# Design review: a nanobody against a SnoaL-like domain-containing protein

The starting design is a 121-residue nanobody that meets its target, a SnoaL-like domain-containing protein, mainly through CDR3, with support from CDR2 and CDR1.

Target sequence: MASALPKPIAAYVEANAQLDVDGMLKPFAADAVLSDNGKRHEGHAELRTLFEDEVIAVKAIFTPDAVRHEDGQVVVEGPAHGDFKGSPIRFTYRFTLENDAIKALEITL

Starting design: QLQLVESGGGLVQAGGSMRLSCAASGTISKYDMGWHRQAPGKQRELVARIDRGGTEYDDSVKGRFTISRDNTKNTVYLQMNSLKVEDTAVYYCAAEKEKLFEPPSDDPDYWGQGTQVTVSS

A model of the two together, with the target as the first chain:
Amino acid sequence: MASALPKPIAAYVEANAQLDVDGMLKPFAADAVLSDNGKRHEGHAELRTLFEDEVIAVKAIFTPDAVRHEDGQVVVEGPAHGDFKGSPIRFTYRFTLENDAIKALEITL
Amino acid sequence: QLQLVESGGGLVQAGGSMRLSCAASGTISKYDMGWHRQAPGKQRELVARIDRGGTEYDDSVKGRFTISRDNTKNTVYLQMNSLKVEDTAVYYCAAEKEKLFEPPSDDPDYWGQGTQVTVSS
Repeated sequence: MASALPKPIAAYVEANAQLDVDGMLKPFAADAVLSDNGKRHEGHAELRTLFEDEVIAVKAIFTPDAVRHEDGQVVVEGPAHGDFKGSPIRFTYRFTLENDAIKALEITL
Repeated sequence: QLQLVESGGGLVQAGGSMRLSCAASGTISKYDMGWHRQAPGKQRELVARIDRGGTEYDDSVKGRFTISRDNTKNTVYLQMNSLKVEDTAVYYCAAEKEKLFEPPSDDPDYWGQGTQVTVSS
């Protein structure tokens, strides 16, 4: 399953499984944008705050089980497990890649 | 910067019904909303919560209270039915910024000033 992921996405997934914020950030372009329910986080400083405060704090780990390419995006689905309400919850991550880095990530339920 | 103002409290006989309203000064669509209450001599406790994943109720009010929201009016409601004397408390509206993954404990960012609900036998 993980062998079907482009390198930057696989790197993000592996770092998230280790709760490694530095590793989670590294695949993102310096000006990358993450969108969660319309809430925008831009650049590594804001992404680090998001990951520390909302991912690491509850030990949330996203485990991909489906990958497809759609409209120039890599769409990755799977459960996230952690110390959060309703765990596990199935998420859809829509990655936009540029120059082998994550340029944008849109997260939906 | 979000301001919350509760209304609808007052005196009600046991077995009666009451609806509380919470008017927000801004858009609430990106907030988890909740009602808490504080009875005399007790700690403030969560009564009901509504977020993007659904609703949650304290066991003492399940089946009797219903939380709802109207994002177009930036208003949250608490419908209280079959009221009991032990429901007597100051009821507070609370807002917490929506998170990617919601922690199990509540940590509201904004609170209203509260509205008194008194249930007489």

All structures here are predicted, and every judgement of binding is computed from them rather than measured. Numbering is sequential along each chain and follows no antibody scheme.

In the binder's CDR3, F101 sits among the target's nonpolar V55, V58, A60, A80, F84 and F91. Binder L100 lies against target D36 and I107 and makes a backbone hydrogen bond to target E54. Salt bridges surround this pair, linking binder R52 to target D36, binder E98 to target K39, and binder E56 and D106 to target K85.

Each trial alters the parent sequence, meaning the best design up to that point.

## 1. F101M

F101M ranks far lower than the starting design and is dropped. The phenylalanine ring fills a hydrophobic pocket on the target, whereas the methionine variant cannot be placed reliably. Methionine is also nonpolar, so the loss suggests that the ring's breadth and rigidity matter.

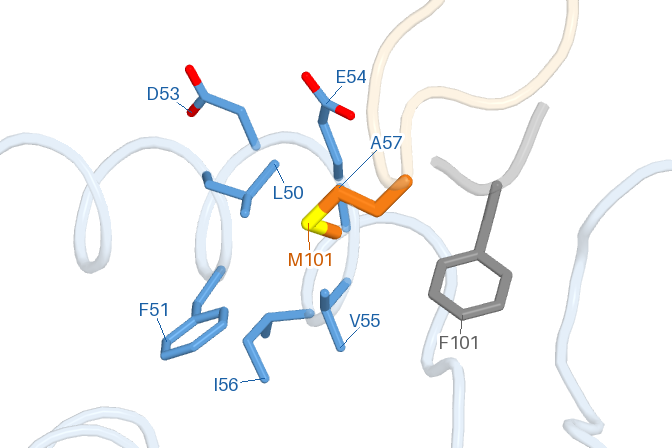
F101M laid onto the earlier design's pose near target L50, F51, E54 and V55, with the old side chain gray, the new one orange and target residues blue. In every panel, a dashed line is a polar contact in that particular model; the text goes by what most predictions agree on, which may be fewer bonds.

## 2. G53L

G53L comes out ahead in the prediction and joins the parent sequence. Glycine at this CDR2 position has no consistent partner, while leucine reaches target K85 and I89. The gain probably comes from added nonpolar contact, which both isoleucine and the hydrocarbon stem of lysine can offer.

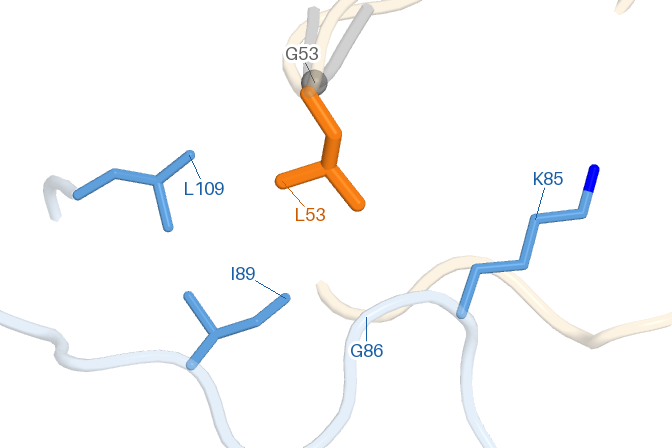
G53L with target K85, G86, I89 and L109.

## 3. F101Y

F101Y ranks about level with the parent sequence, so phenylalanine stays. Tyrosine keeps the same pocket neighbours and adds a hydrogen bond to target Y93, while binder E56 loses its salt bridge to target K85. The pocket appears to accept either ring, with no net reward for the hydroxyl.

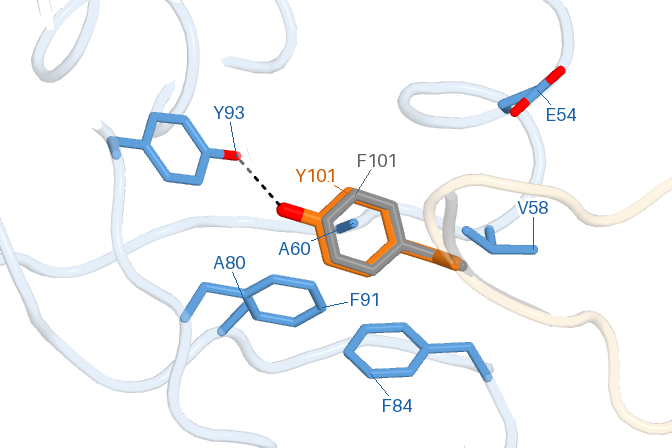
F101Y among target V58, A60, A80, F84, F91 and Y93.

## 4. R52S+L53I

R52S+L53I brings a large predicted loss, and neither substitution is kept. In the parent's CDR2, R52 pairs with target D36 and L53 rests against target K85 and I89. The variant has no dependable modelled position. Serine cannot form the salt bridge and isoleucine branches closer to the backbone than leucine, but this trial cannot separate their effects.

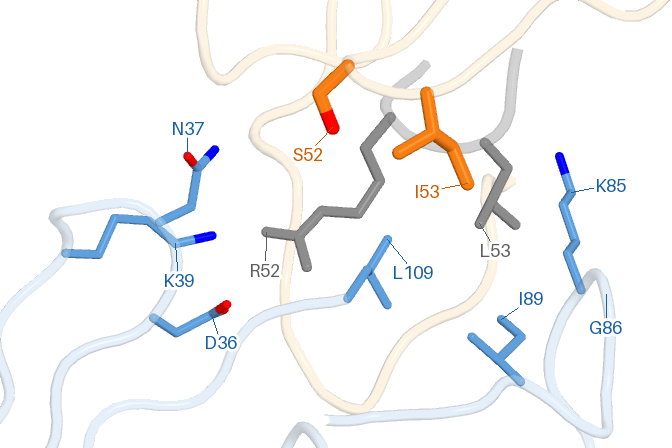
R52S+L53I laid onto the earlier design's pose, beside target D36, N37, K39, K85 and I89.

## 5. E98Q+E102Q

E98Q+E102Q leaves the ranking essentially unchanged and is not carried forward. In CDR3, Q98 keeps the hydrogen bond to target N37 but trades the salt bridge with target K39 for a backbone hydrogen bond. Binder Q102 retains the backbone pairing with target K85, though it no longer lies against that residue.

Elsewhere, binder D51 replaces D106 as a salt-bridge partner of target K85, and binder R52 meets target N37 and leaves the vicinity of K39. The substitutions could each be neutral, or they could cancel.

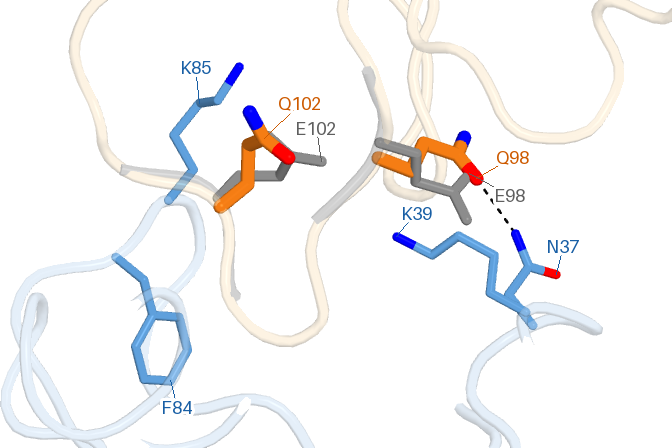
E98Q+E102Q with target N37, K39, F84 and K85.

## 6. E56Y

E56Y makes a poorer predicted binder, so glutamate remains. This CDR2 position gives up its salt bridge to target K85, and tyrosine finds no lasting contact. Binder L53 also loses touch with K85, and binder E98 loses its bridge to target K39. New contacts, from binder L100 to target E54 and binder P104 to target D83, apparently do not compensate.

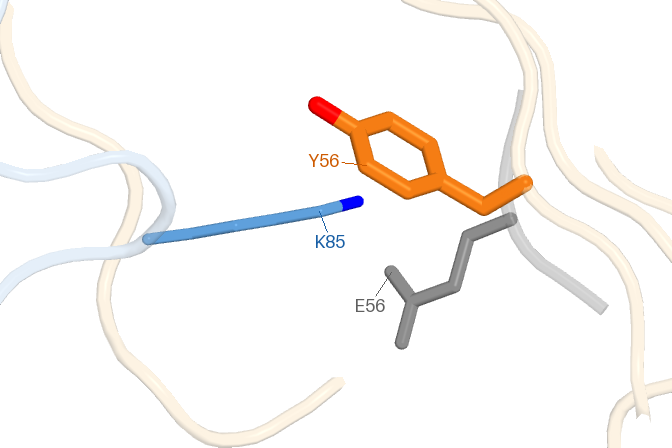
E56Y beside target K85.

## 7. L100W

With L100W, the design comes out far behind in the prediction, and the parent sequence stands. Leucine fits against target D36 and I107, but the tryptophan variant yields no trustworthy arrangement of the complex. Its double ring may be too bulky for this spot beside binder F101.

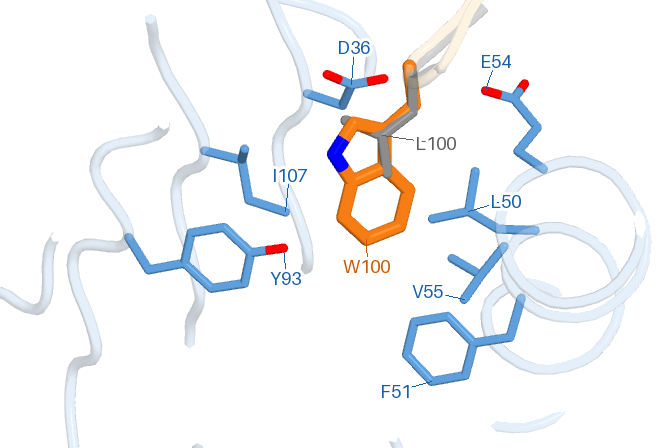
L100W with target D36, L50, F51, E54, V55, Y93 and I107.

## 8. L100N

L100N ranks far lower and is discarded. The prediction cannot settle on a placement, so there are no new contacts to inspect. Asparagine is close to leucine in size, which makes crowding unlikely. It may surrender leucine's nonpolar contact with target I107 without gaining enough in return.

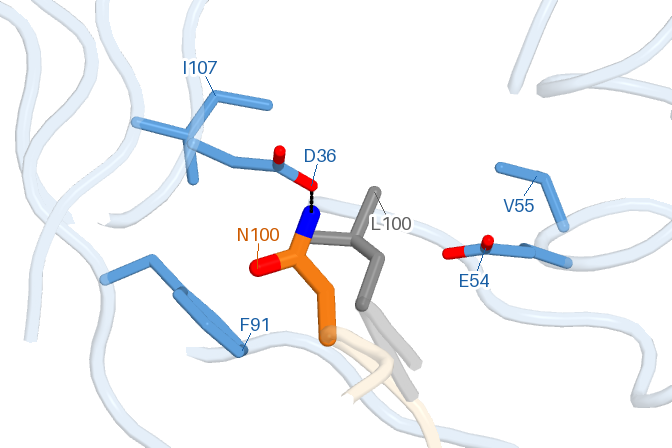
L100N with target D36, E54, V55, F91 and I107.

## 9. R52T

R52T is a much poorer predicted binder, and arginine is retained. Threonine is short and uncharged, so it cannot reproduce the salt bridge to target D36, and the variant's placement is uncertain. Replacing binder R52 is thus enough for a large loss. That could explain trial 4, although the effect of L53I remains unknown.

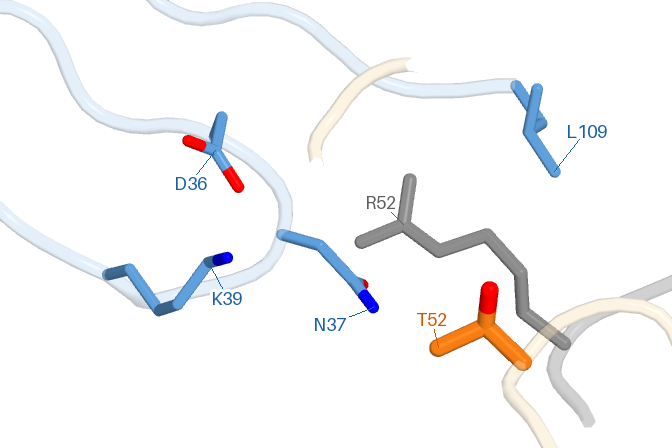
R52T near target D36, N37, K39 and L109.

## 10. E102Q

E102Q alone gives a predicted gain and enters the parent sequence alongside G53L. Glutamate and glutamine both lie against target K85 and pair with it backbone to backbone, so the contacts do not explain the difference. Removing a negative charge may help near a site with several acidic residues. Comparison with trial 5 suggests that E98Q offsets this benefit, perhaps by giving up the salt bridge to target K39.

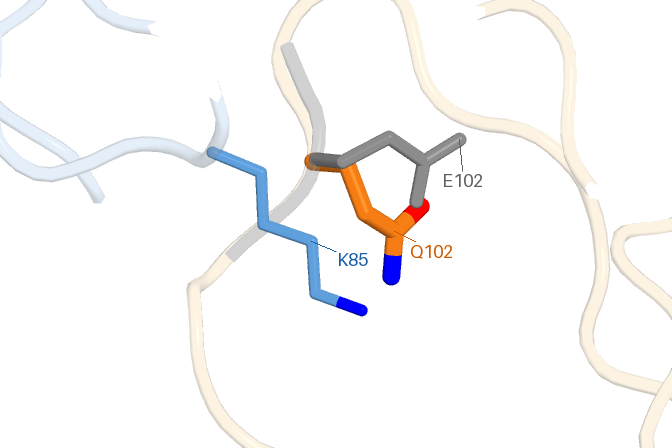
E102Q beside target K85.

## 11. F101Y

F101Y, now on the parent carrying E102Q, again makes no appreciable difference to the ranking and is not adopted. The ring holds its pocket contacts and the hydroxyl bonds to target Y93, this time with no salt bridge lost elsewhere. The new bond may only repay the cost of taking a polar group out of water.

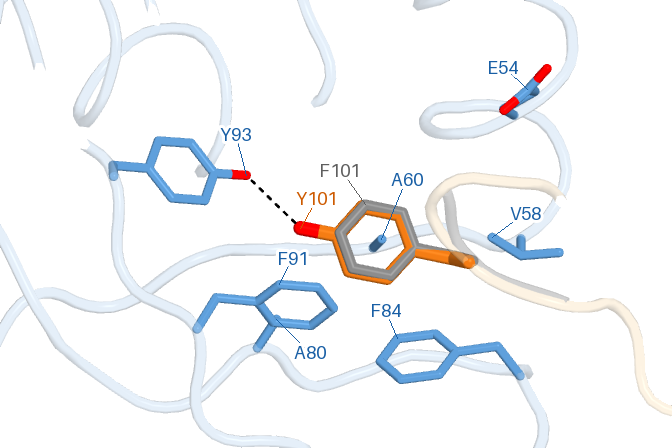
F101Y with target E54, V58, F84, F91 and Y93.

## 12. E56D+S105G

E56D+S105G comes out roughly even with the parent sequence, which stays as it is. The shorter aspartate in CDR2 loses the salt bridge to target K85, while G105 in CDR3 gains a backbone hydrogen bond to that lysine where serine had no regular contact. One interaction may replace the other, but neither substitution is tested alone.

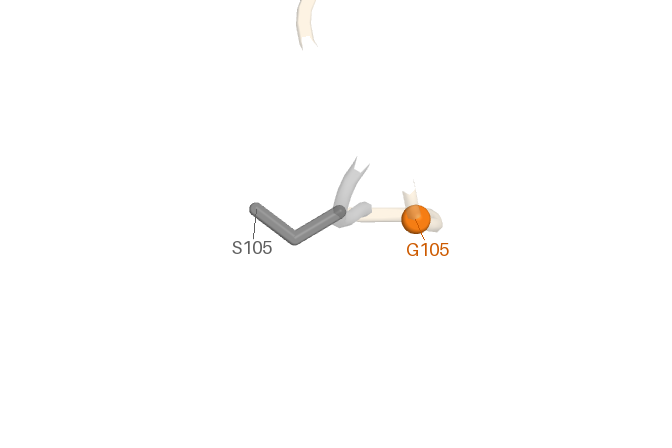
S105G, with no target residue close enough to be drawn.

## 13. L100F

L100F produces a large predicted loss and is set aside. Phenylalanine preserves leucine's contacts with target D36 and I107 and the backbone hydrogen bond to E54, and it also presses against target L50, E54 and V55. Binder E98 gains a backbone hydrogen bond to target K39, while binder R52 loses contact with target L109.

These changes do not readily explain so large a drop. As with tryptophan, a rigid ring may strain the fit, even though it touches more of the target.

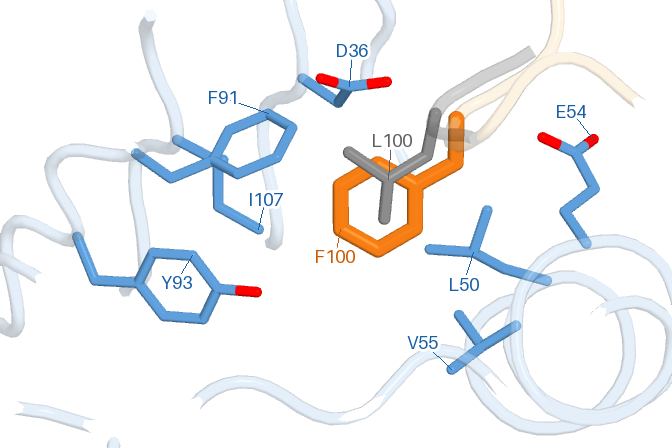
L100F among target D36, L50, E54, V55 and I107.

## 14. P103M

P103M ranks lower, so proline stays in CDR3. Both residues contact target V58. Target K85 exchanges binder D106 for D51 as a partner, but the same exchange accompanies a level result in trial 5. The contacts therefore offer no clear cause, though proline's restricted backbone may help hold the loop in shape.

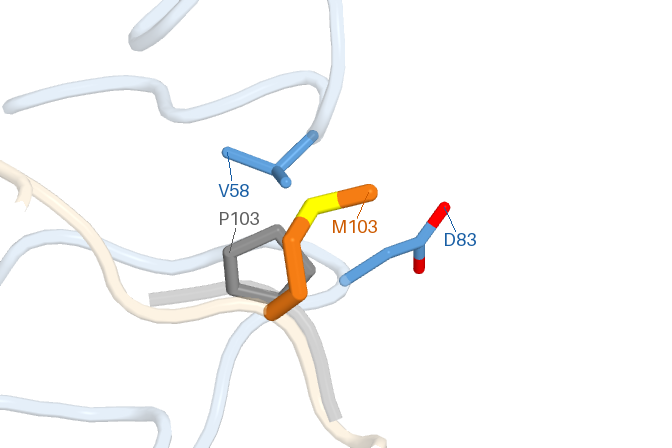
P103M with target V58 and D83.

## 15. P104G

P104G falls behind in the prediction and is not kept. Proline only grazes target D83, F84 and K85, and glycine keeps just a faint contact with K85. That lysine also loses its close fit against binder Q102 and again switches from binder D106 to D51. Glycine's flexibility and lack of a side chain may loosen this stretch of CDR3.

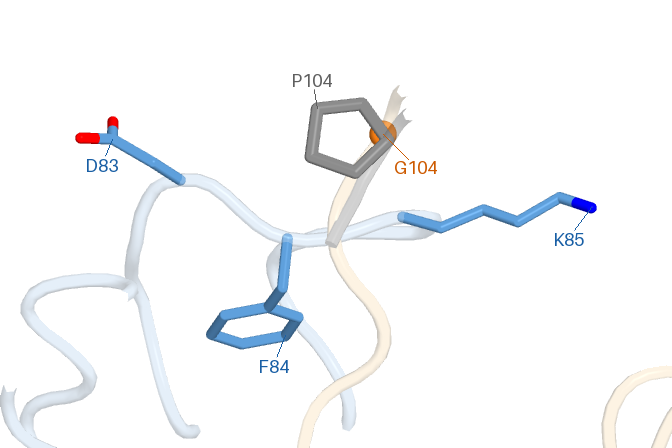
P104G near target D83, F84 and K85.

## 16. L100D+P104L

L100D+P104L ranks higher, and both substitutions pass into the parent sequence. Binder D100 keeps the contact with target D36 and the backbone hydrogen bond to E54. It leaves target I107 for L50 and adds a salt bridge to K39 and a hydrogen bond to H41. These bonds may outweigh repulsion from the target's nearby D36 and E54, and the salt bridge is one that neutral asparagine could not make. Binder L104 rests against target K85, which proline only brushed.

The binder also shifts on the target. Its L53 moves from target I89 to L109, and its F101 leaves target V58 and reaches L34 and L50. With paired substitutions and a changed pose, neither substitution can take the credit alone.

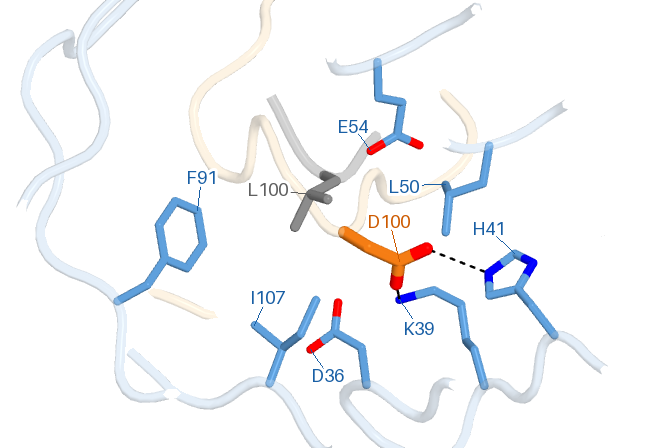
L100D with target D36, K39, H41, L50 and E54.

## The resulting design

The best design carries G53L+L100D+E102Q+P104L. It ranks far higher than the starting design, and its interface is predicted with confidence.

Final design: QLQLVESGGGLVQAGGSMRLSCAASGTISKYDMGWHRQAPGKQRELVARIDRLGTEYDDSVKGRFTISRDNTKNTVYLQMNSLKVEDTAVYYCAAEKEKDFQPLSDDPDYWGQGTQVTVSS

CDR3 sits differently in this model. Binder F101 is surrounded by target L34, L50, F51, E54, V55, Y93 and I107. Binder Q102 hydrogen-bonds to the backbone of target E54 and lies against V58 and F84, while binder P103 meets target I89, F91 and L109.

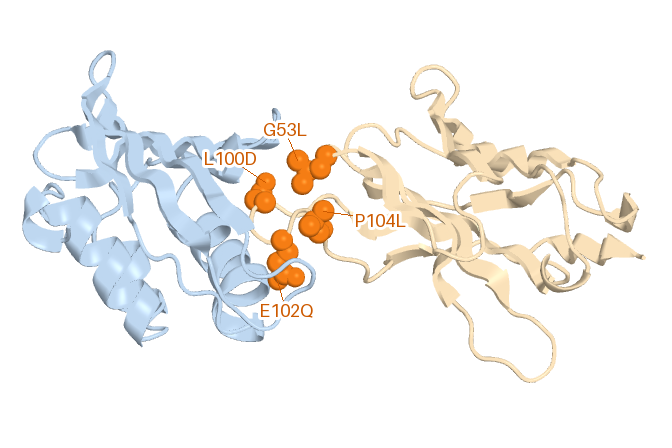
The whole final complex, with the target pale blue, the binder pale orange and the side chains that differ from the start as orange spheres.

## What this target wants from a binder

The predictions favor an aromatic ring at binder position 101, with phenylalanine and tyrosine about equal in the earlier pose. Around it they favor complementary charges: binder R52 for target D36, binder E56 for target K85 and, on less direct evidence, binder E98 for target K39. Leucine at binder position 53, neutral glutamine at 102 and proline at 103 complete the preferred interface.

Binder position 100 is selective. Leucine ranks far above phenylalanine, tryptophan and asparagine, while aspartate comes out ahead of leucine when paired with L104, so those two are best carried together.

The predictions disfavor methionine at binder positions 101 and 103, aromatic bulk or asparagine at 100, short neutral side chains at 52, tyrosine at 56 and glycine at 104. Those results all precede the shift in pose, so they are less certain for the final arrangement.